Designing a nanobody against a starfish SRCR domain

A loop tyrosine, right beside a glutamate, is the landmark of this site on the scavenger receptor cysteine-rich (SRCR) domain from the starfish Patiria pectinifera. The binder is a 118-residue nanobody. Every structure and binding effect described here is computed, and none has been measured.

Target sequence: LRLAGGRTPLEGRVEVFHDGQWGTVCDDGWDLLDAKVVCTQLGNYEALSAKCCANFGQGTGPILIDGLACNGNEDLIEDCRHEGWGSHNCQHYEDAGVVCT

Starting nanobody: QVQLVESGGGLVQPGGSLRLSCVASGFTYIVISDNWFRQAPGKEREFVAGVSVVNGATYYADSVKGRFTVSRDDAKNTVYLQMNSLKPEDTGVYYCKRKDSVYNRVLWGQGTQVTVSS

Structure prediction before any mutation:
Amino acid sequence: LRLAGGRTPLEGRVEVFHDGQWGTVCDDGWDLLDAKVVCTQLGNYEALSAKCCANFGQGTGPILIDGLACNGNEDLIEDCRHEGWGSHNCQHYEDAGVVCT
Amino acid sequence: QVQLVESGGGLVQPGGSLRLSCVASGFTYIVISDNWFRQAPGKEREFVAGVSVVNGATYYADSVKGRFTVSRDDAKNTVYLQMNSLKPEDTGVYYCKRKDSVYNRVLWGQGTQVTVSS
């Protein structure tokens, strides 16, 4: 898990590492509960906001997660429900991001 | 409850044109994006064209660039797909997909059949 394209290490496009590749998360259904899991996983940070629409720029790898539905208490983003690795109906202009604090 | 209804599909000869419409009814929230997808028999649903309301940009699959145009009419809460120079490989069910401000939720229409054959 990493953040890319932000002005600080605590903000950016959410990228996950899966099956030897870095990929992005589609913003379909992306909310603050999802952002909370990401920020917690990064270093127990708080989630300030969930960003849609490639707010931090478009990624170039595969879109690995779509329809992420975290409860907010998961330890890892991959423990949240989603459409399956690499299963999506998205384009990179829909890449999800976060702002942690 | 918001519903998306596609129309404008039909049978057309190669080289012809169709204009698809997707009308949203019911509650309307701020639209984030409107997209068109299509699905041929036995294939996965694929992206065709989209418009981001947030930044005003349009996007097209390589297979339709220069032939298809996506647009919106905000007053009618309608998204259009103008399809020109149609080919047999454009045959399929065309769906509209809307993302809105209710936690970036996705809404799908029921689809409209487009058939391109001589």

Numbering runs sequentially along each chain, without an antibody scheme, and mutations always belong to the binder.

At the start, the binder's Asn35, Ser52 and Tyr59 surround that tyrosine, the target's Tyr93. In the CDR3 loop, Lys97 and Lys99 form salt bridges with an acidic target patch made of Asp27, Asp28 and Glu94. Framework residues Phe37, Phe47 and Trp108 rest against the target's Asn89 and Gln91. Each step is compared with the current lead, the best design up to that point.

Step 1. Asn55 to Arg in CDR2, with Tyr103 to Asn and Asn104 to Tyr in CDR3, improves predicted binding. Position 104 keeps its backbone hydrogen bond to the target's Gly29, while the new tyrosine lies against Trp30 and Cys52 and hydrogen-bonds to the Ala50 backbone. Asn103 gives up close contact with the target's Asp31, and Arg55 only brushes the surface. The aromatic ring is a plausible source of the gain, though this step does not isolate it. All three mutations are carried forward.

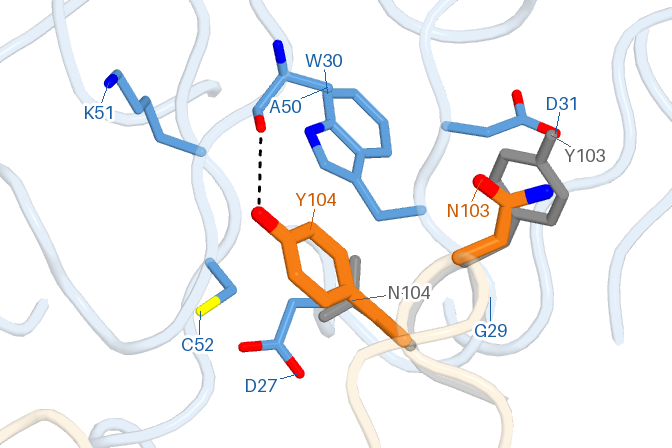
Asn104 to Tyr and Tyr103 to Asn near the target's Gly29, Trp30, Asp31 and Cys52, with old side chains gray, new ones orange and target residues blue. Dashes in these pictures mark polar contacts in a single prediction; the text follows the consensus of the predictions, so the two can differ.

Step 2. With Ser52 to Ile in CDR2, Asn103 to Ser and Tyr104 to Asn, computed binding goes down. Ile52 reaches the target's Cys53 as well as Tyr93, but the binder's Val54 loses Cys53. Ser103 stays peripheral, and Asn104 lacks the tyrosine's contacts with the target's Cys52 and Ala50. Either loss could matter.

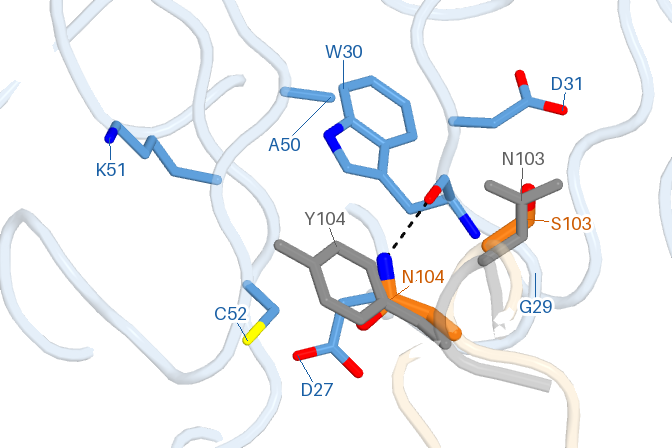
Tyr104 to Asn and Asn103 to Ser beside the target's Gly29, Trp30 and Cys52.

Step 3. Ser52 to Glu, Val54 to Pro and Lys99 to Arg together underperform badly in silico. The variant has no reliable placement, so its contacts are unknown. Arginine keeps the charge that suits the target's acidic patch but changes its shape, and proline may distort CDR2 where valine meets the target's Cys53.

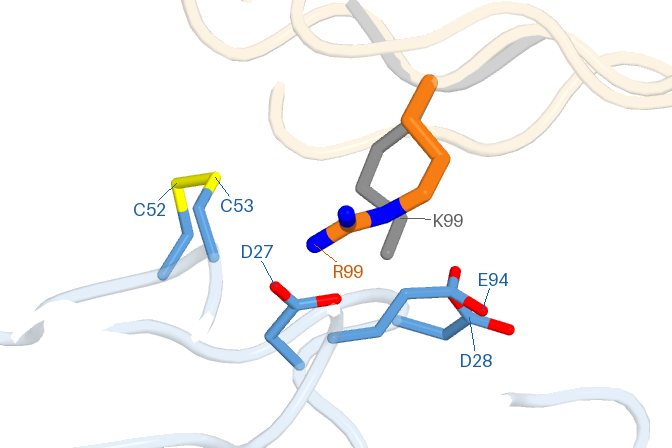
Lys99 to Arg, overlaid on the earlier pose, with the target's Asp27, Asp28 and Glu94.

Step 4. Ile32 to Leu, in CDR1, is predicted to bind more tightly. Isoleucine only grazes the target's Cys52 and Cys53, whereas leucine settles against Cys53. Branching one carbon farther from the backbone probably fits this nonpolar surface better. The binder's Tyr59 also gains a hydrogen bond to the target's Gln58. This design becomes the current lead.

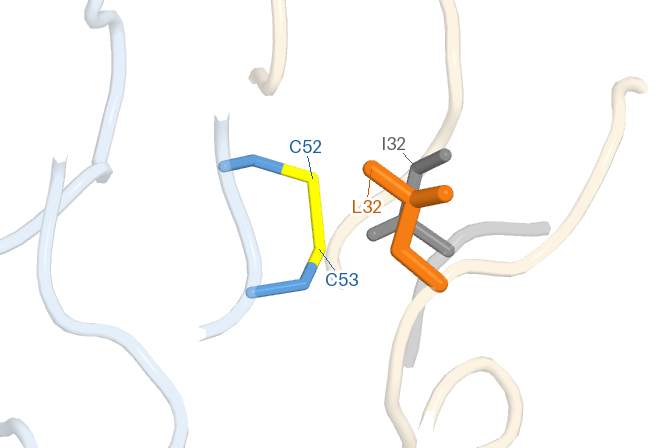
Ile32 to Leu next to the target's Cys52 and Cys53.

Step 5. Combining Ser33 to Gly, Val54 to Phe and Asn103 to His sharply reduces predicted binding. No dependable complex emerges. Ser33 and Asn103 touch the target only lightly in the lead, while Val54 sits against its Cys53. A phenyl ring may be too large there, or glycine may loosen CDR1.

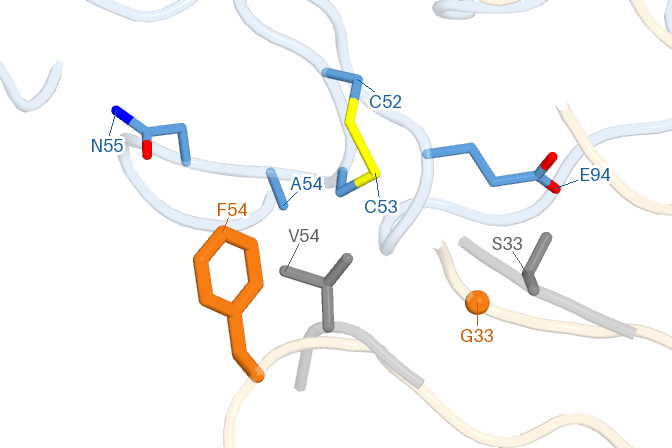
Val54 to Phe and Ser33 to Gly near the target's Cys53 and Glu94.

Step 6. Gly50 to Arg, Ser52 to Asp and Tyr59 to Phe, all in CDR2, are predicted to be very damaging as a set. The binding mode becomes uncertain. All three positions border the target's Tyr93, where a long arginine could crowd the space glycine leaves. Phenylalanine also lacks the hydroxyl available for bonding to the target's Gln58.

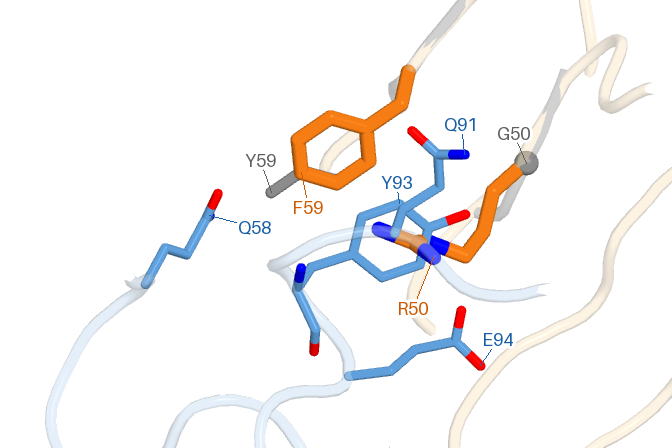
Gly50 to Arg and Tyr59 to Phe, placed on the earlier pose, with the target's Gln58 and Tyr93.

Step 7. After Asn35 to Val, Lys97 to Asn and Tyr104 to Val, computed binding drops steeply. No trustworthy arrangement is found. The mutations remove the side chain that hydrogen-bonds to the target's Tyr93, the charge that pairs with its Asp28 and Glu94, and the ring against its Trp30. Their separate costs are unknown.

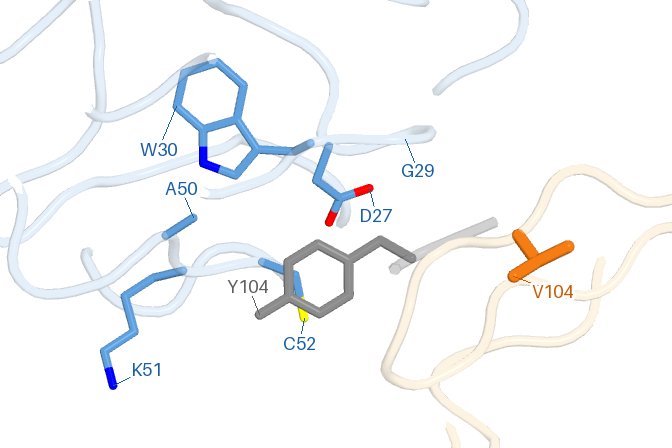
Tyr104 to Val, superimposed on the earlier pose, near the target's Trp30 and Cys52.

Step 8. Gly50 to Asp alone is predicted to bind far more weakly. Glycine sits at the edge of the target's Tyr93, and with aspartate the nanobody cannot be placed convincingly. The likely explanation is too little room for a side chain, or the cost of burying a charge.

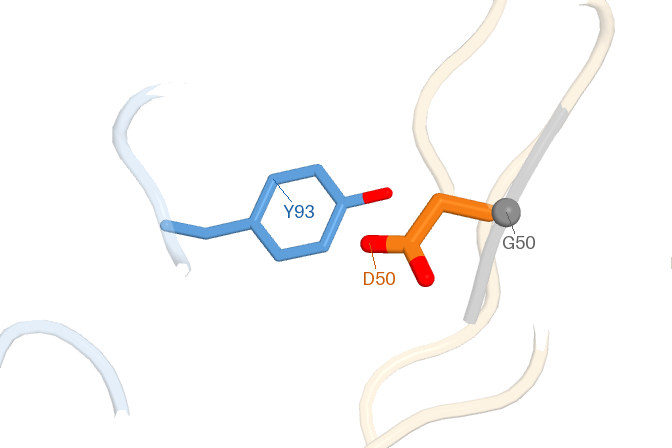
Gly50 to Asp, set on the earlier pose, beside the target's Tyr93.

Step 9. Ser52 to Thr greatly reduces predicted binding. Threonine still touches the target's Tyr93, but the binder's Val54 loses the target's Cys53, and Arg55 loses a hydrogen bond that it makes in the lead to the target's Ala54 backbone. Isoleucine in step 2 came with the same Val54 loss, suggesting that branching close to the backbone shifts CDR2.

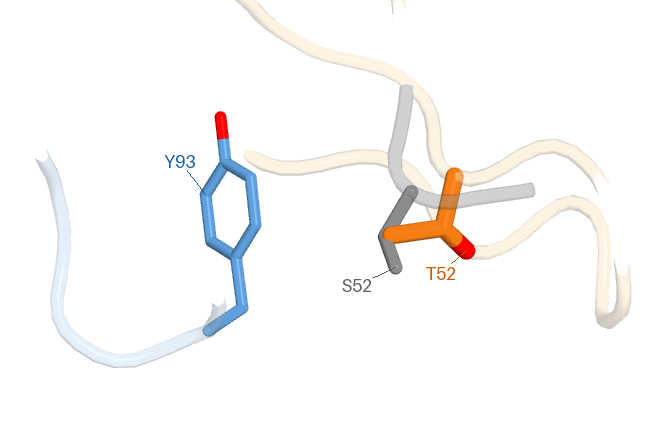
Ser52 to Thr with the target's Tyr93.

Step 10. Tyr104 to Arg underperforms in silico. Arginine keeps the target contacts at Gly29, Ala50 and Cys52, but trades packing against Trp30 for a hydrogen bond to its backbone. A flexible, charged chain seems a poorer cover for this surface than a flat ring.

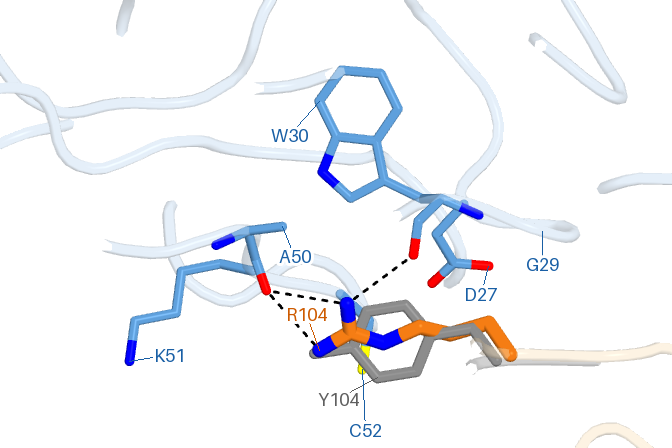
Tyr104 to Arg among the target's Gly29, Trp30, Ala50 and Cys52.

Step 11. Computed binding falls a long way with Leu32 to Ile, Asn35 to Glu and Ser52 to Thr. The model settles on no clear orientation. Two mutations repeat choices that fare worse individually, near the target's Cys53 and Tyr93, so the effect of a charge replacing Asn35 cannot be read separately.

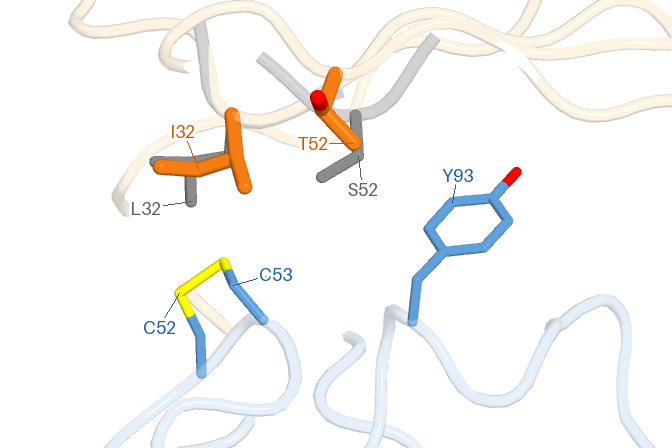
Leu32 to Ile and Ser52 to Thr, mapped onto the earlier pose, with the target's Cys53 and Tyr93.

Step 12. Ser52 to Asn is predicted to be highly damaging. Serine lies against the target's Tyr93, but the asparagine variant yields no credible complex. This is a modest swap between polar residues, and the contacts do not explain its cost.

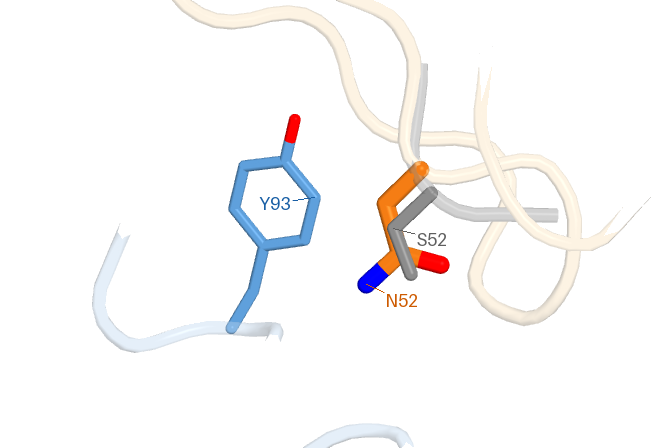
Ser52 to Asn alongside the target's Tyr93.

Step 13. With Tyr104 to Gly, the nanobody is predicted to bind much more weakly. The backbone hydrogen bond to the target's Gly29 survives, but contacts with Trp30, Cys52 and Ala50 vanish, as does the bond from binder Tyr59 to target Gln58. New contacts from Leu32 to the target's Cys52 and from Asn103 to its Asp31 do not compensate. The side chain at 104 evidently matters beyond the backbone bond.

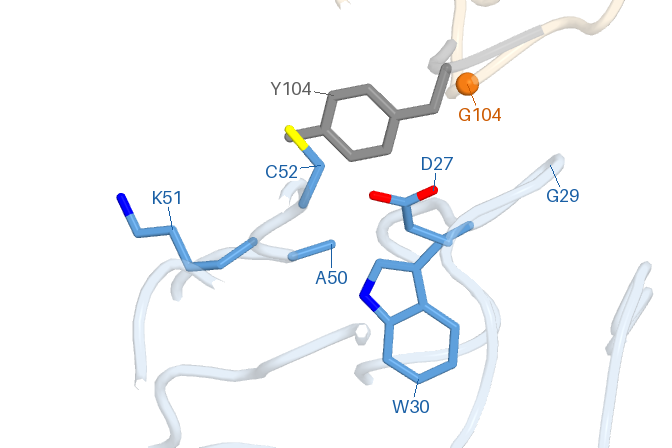
Tyr104 to Gly near the target's Gly29, Trp30 and Cys52.

Step 14. Tyr59 to Asn, Lys99 to Val and Tyr104 to Arg underperform by a wide margin in silico. The interface can no longer be modelled with confidence. Beyond the cost seen in step 10, valine cannot form salt bridges with the target's acidic patch, and asparagine offers no ring to its Tyr93.

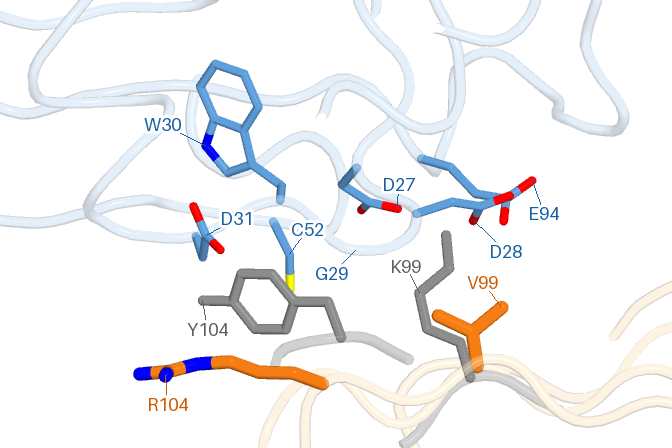
Tyr104 to Arg and Lys99 to Val, laid over the earlier pose, with the target's Asp27, Asp28, Trp30 and Glu94.

Step 15. Predicted binding is heavily reduced by Gly50 to Trp, Ser52 to Asp and Tyr104 to Arg. The placement is unreliable, as with every Gly50 replacement tried. That pattern suggests crowding beside the target's Tyr93, although Arg104 brings a penalty of its own.

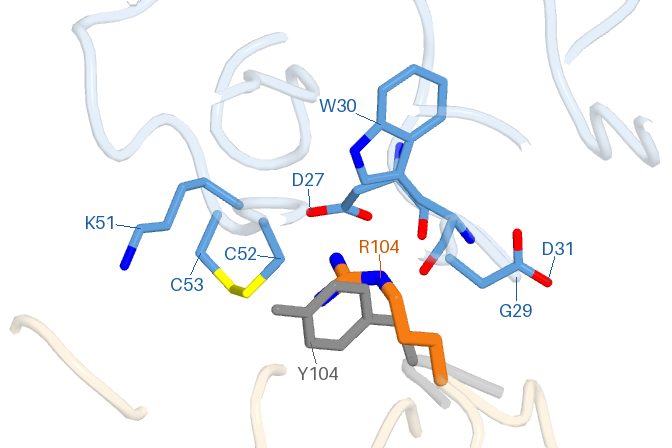
Tyr104 to Arg, transferred to the earlier pose, near the target's Trp30 and Cys52.

Step 16. Ile30 to Glu in CDR1, with Ser52 to Asp and Ala57 to Ile in CDR2, outperforms the current lead in silico. Aspartate lies against the target's Tyr93 as serine did, and positions 30 and 57 make no lasting target contact before or after. The contacts therefore leave the gain unexplained. Asp52 is acceptable in this setting, which points to its companion mutations in steps 6 and 15. All three mutations are kept.

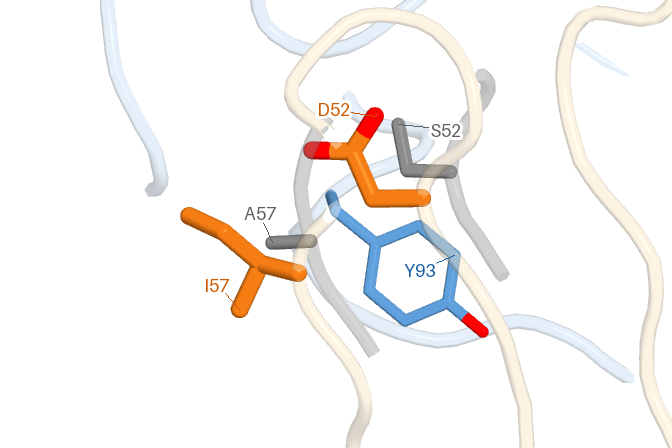
Ser52 to Asp and Ala57 to Ile, shown with the target's Tyr93.

Step 17. Val54 to Ala, Tyr59 to Leu and Tyr104 to His send computed binding far down. No well-defined complex results. Each side chain shrinks, which plausibly thins the packing against the target's Cys53, Tyr93 and Trp30 respectively.

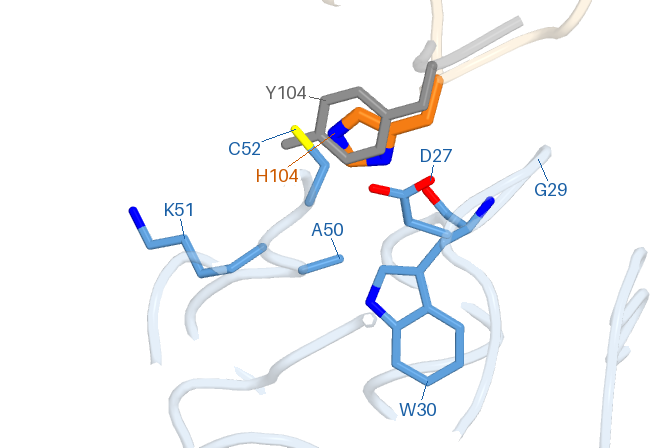
Tyr104 to His by the target's Trp30, Ala50 and Cys52.

Step 18. Leu32 to Phe, Ser33 to Leu and Asn35 to Ile, all in CDR1, are together predicted to be severely damaging. The nanobody's position is left in doubt. Added bulk may crowd the target's Cys53 and Glu94, and isoleucine cannot supply asparagine's hydrogen bond to its Tyr93.

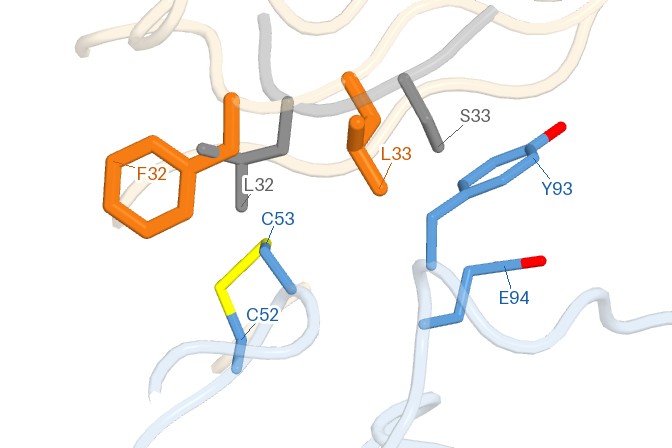
Leu32 to Phe and Ser33 to Leu near the target's Cys53, Tyr93 and Glu94.

The best design overall comes from step 16. It is predicted to bind much better than the starting nanobody, with moderate confidence in its interface. It carries Glu30, Leu32, Asp52, Arg55, Ile57, Asn103 and Tyr104, and its Arg55 hydrogen-bonds to the target's backbone at Cys53 and Ala54.

Final nanobody: QVQLVESGGGLVQPGGSLRLSCVASGFTYEVLSDNWFRQAPGKEREFVAGVDVVRGITYYADSVKGRFTVSRDDAKNTVYLQMNSLKPEDTGVYYCKRKDSVNYRVLWGQGTQVTVSS

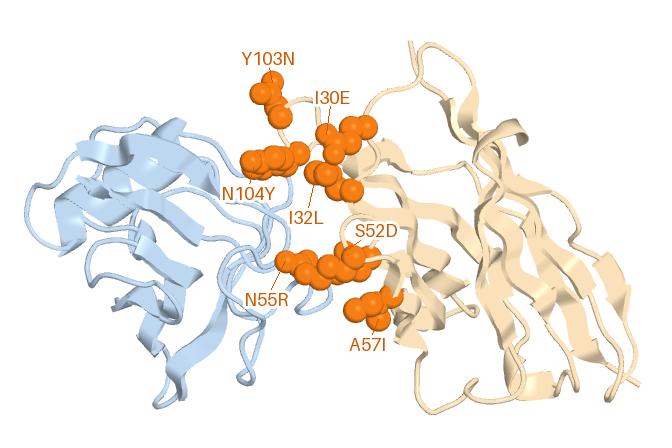
The whole final complex, with the target pale blue, the binder pale orange and side chains that differ from the start as orange spheres.

For this target, the predictions favor tyrosine at binder position 104, covering the target's Trp30 and Cys52, and mid-sized nonpolar side chains, Leu32 and Val54, against its Cys53. Around the target's Tyr93, they favor glycine at 50, serine or aspartate at 52 (the latter supported only in combination), and retaining Asn35 and Tyr59. Lys97 and Lys99 complement the acidic patch, while the unchanged framework aromatics cover the target's Asn89 and Gln91. The case for Asn35, Val54, Tyr59 and both lysines rests on contacts and combined mutations. The predictions argue against bulk or charge at 50, threonine or asparagine at 52, and losing the tyrosine ring at 104.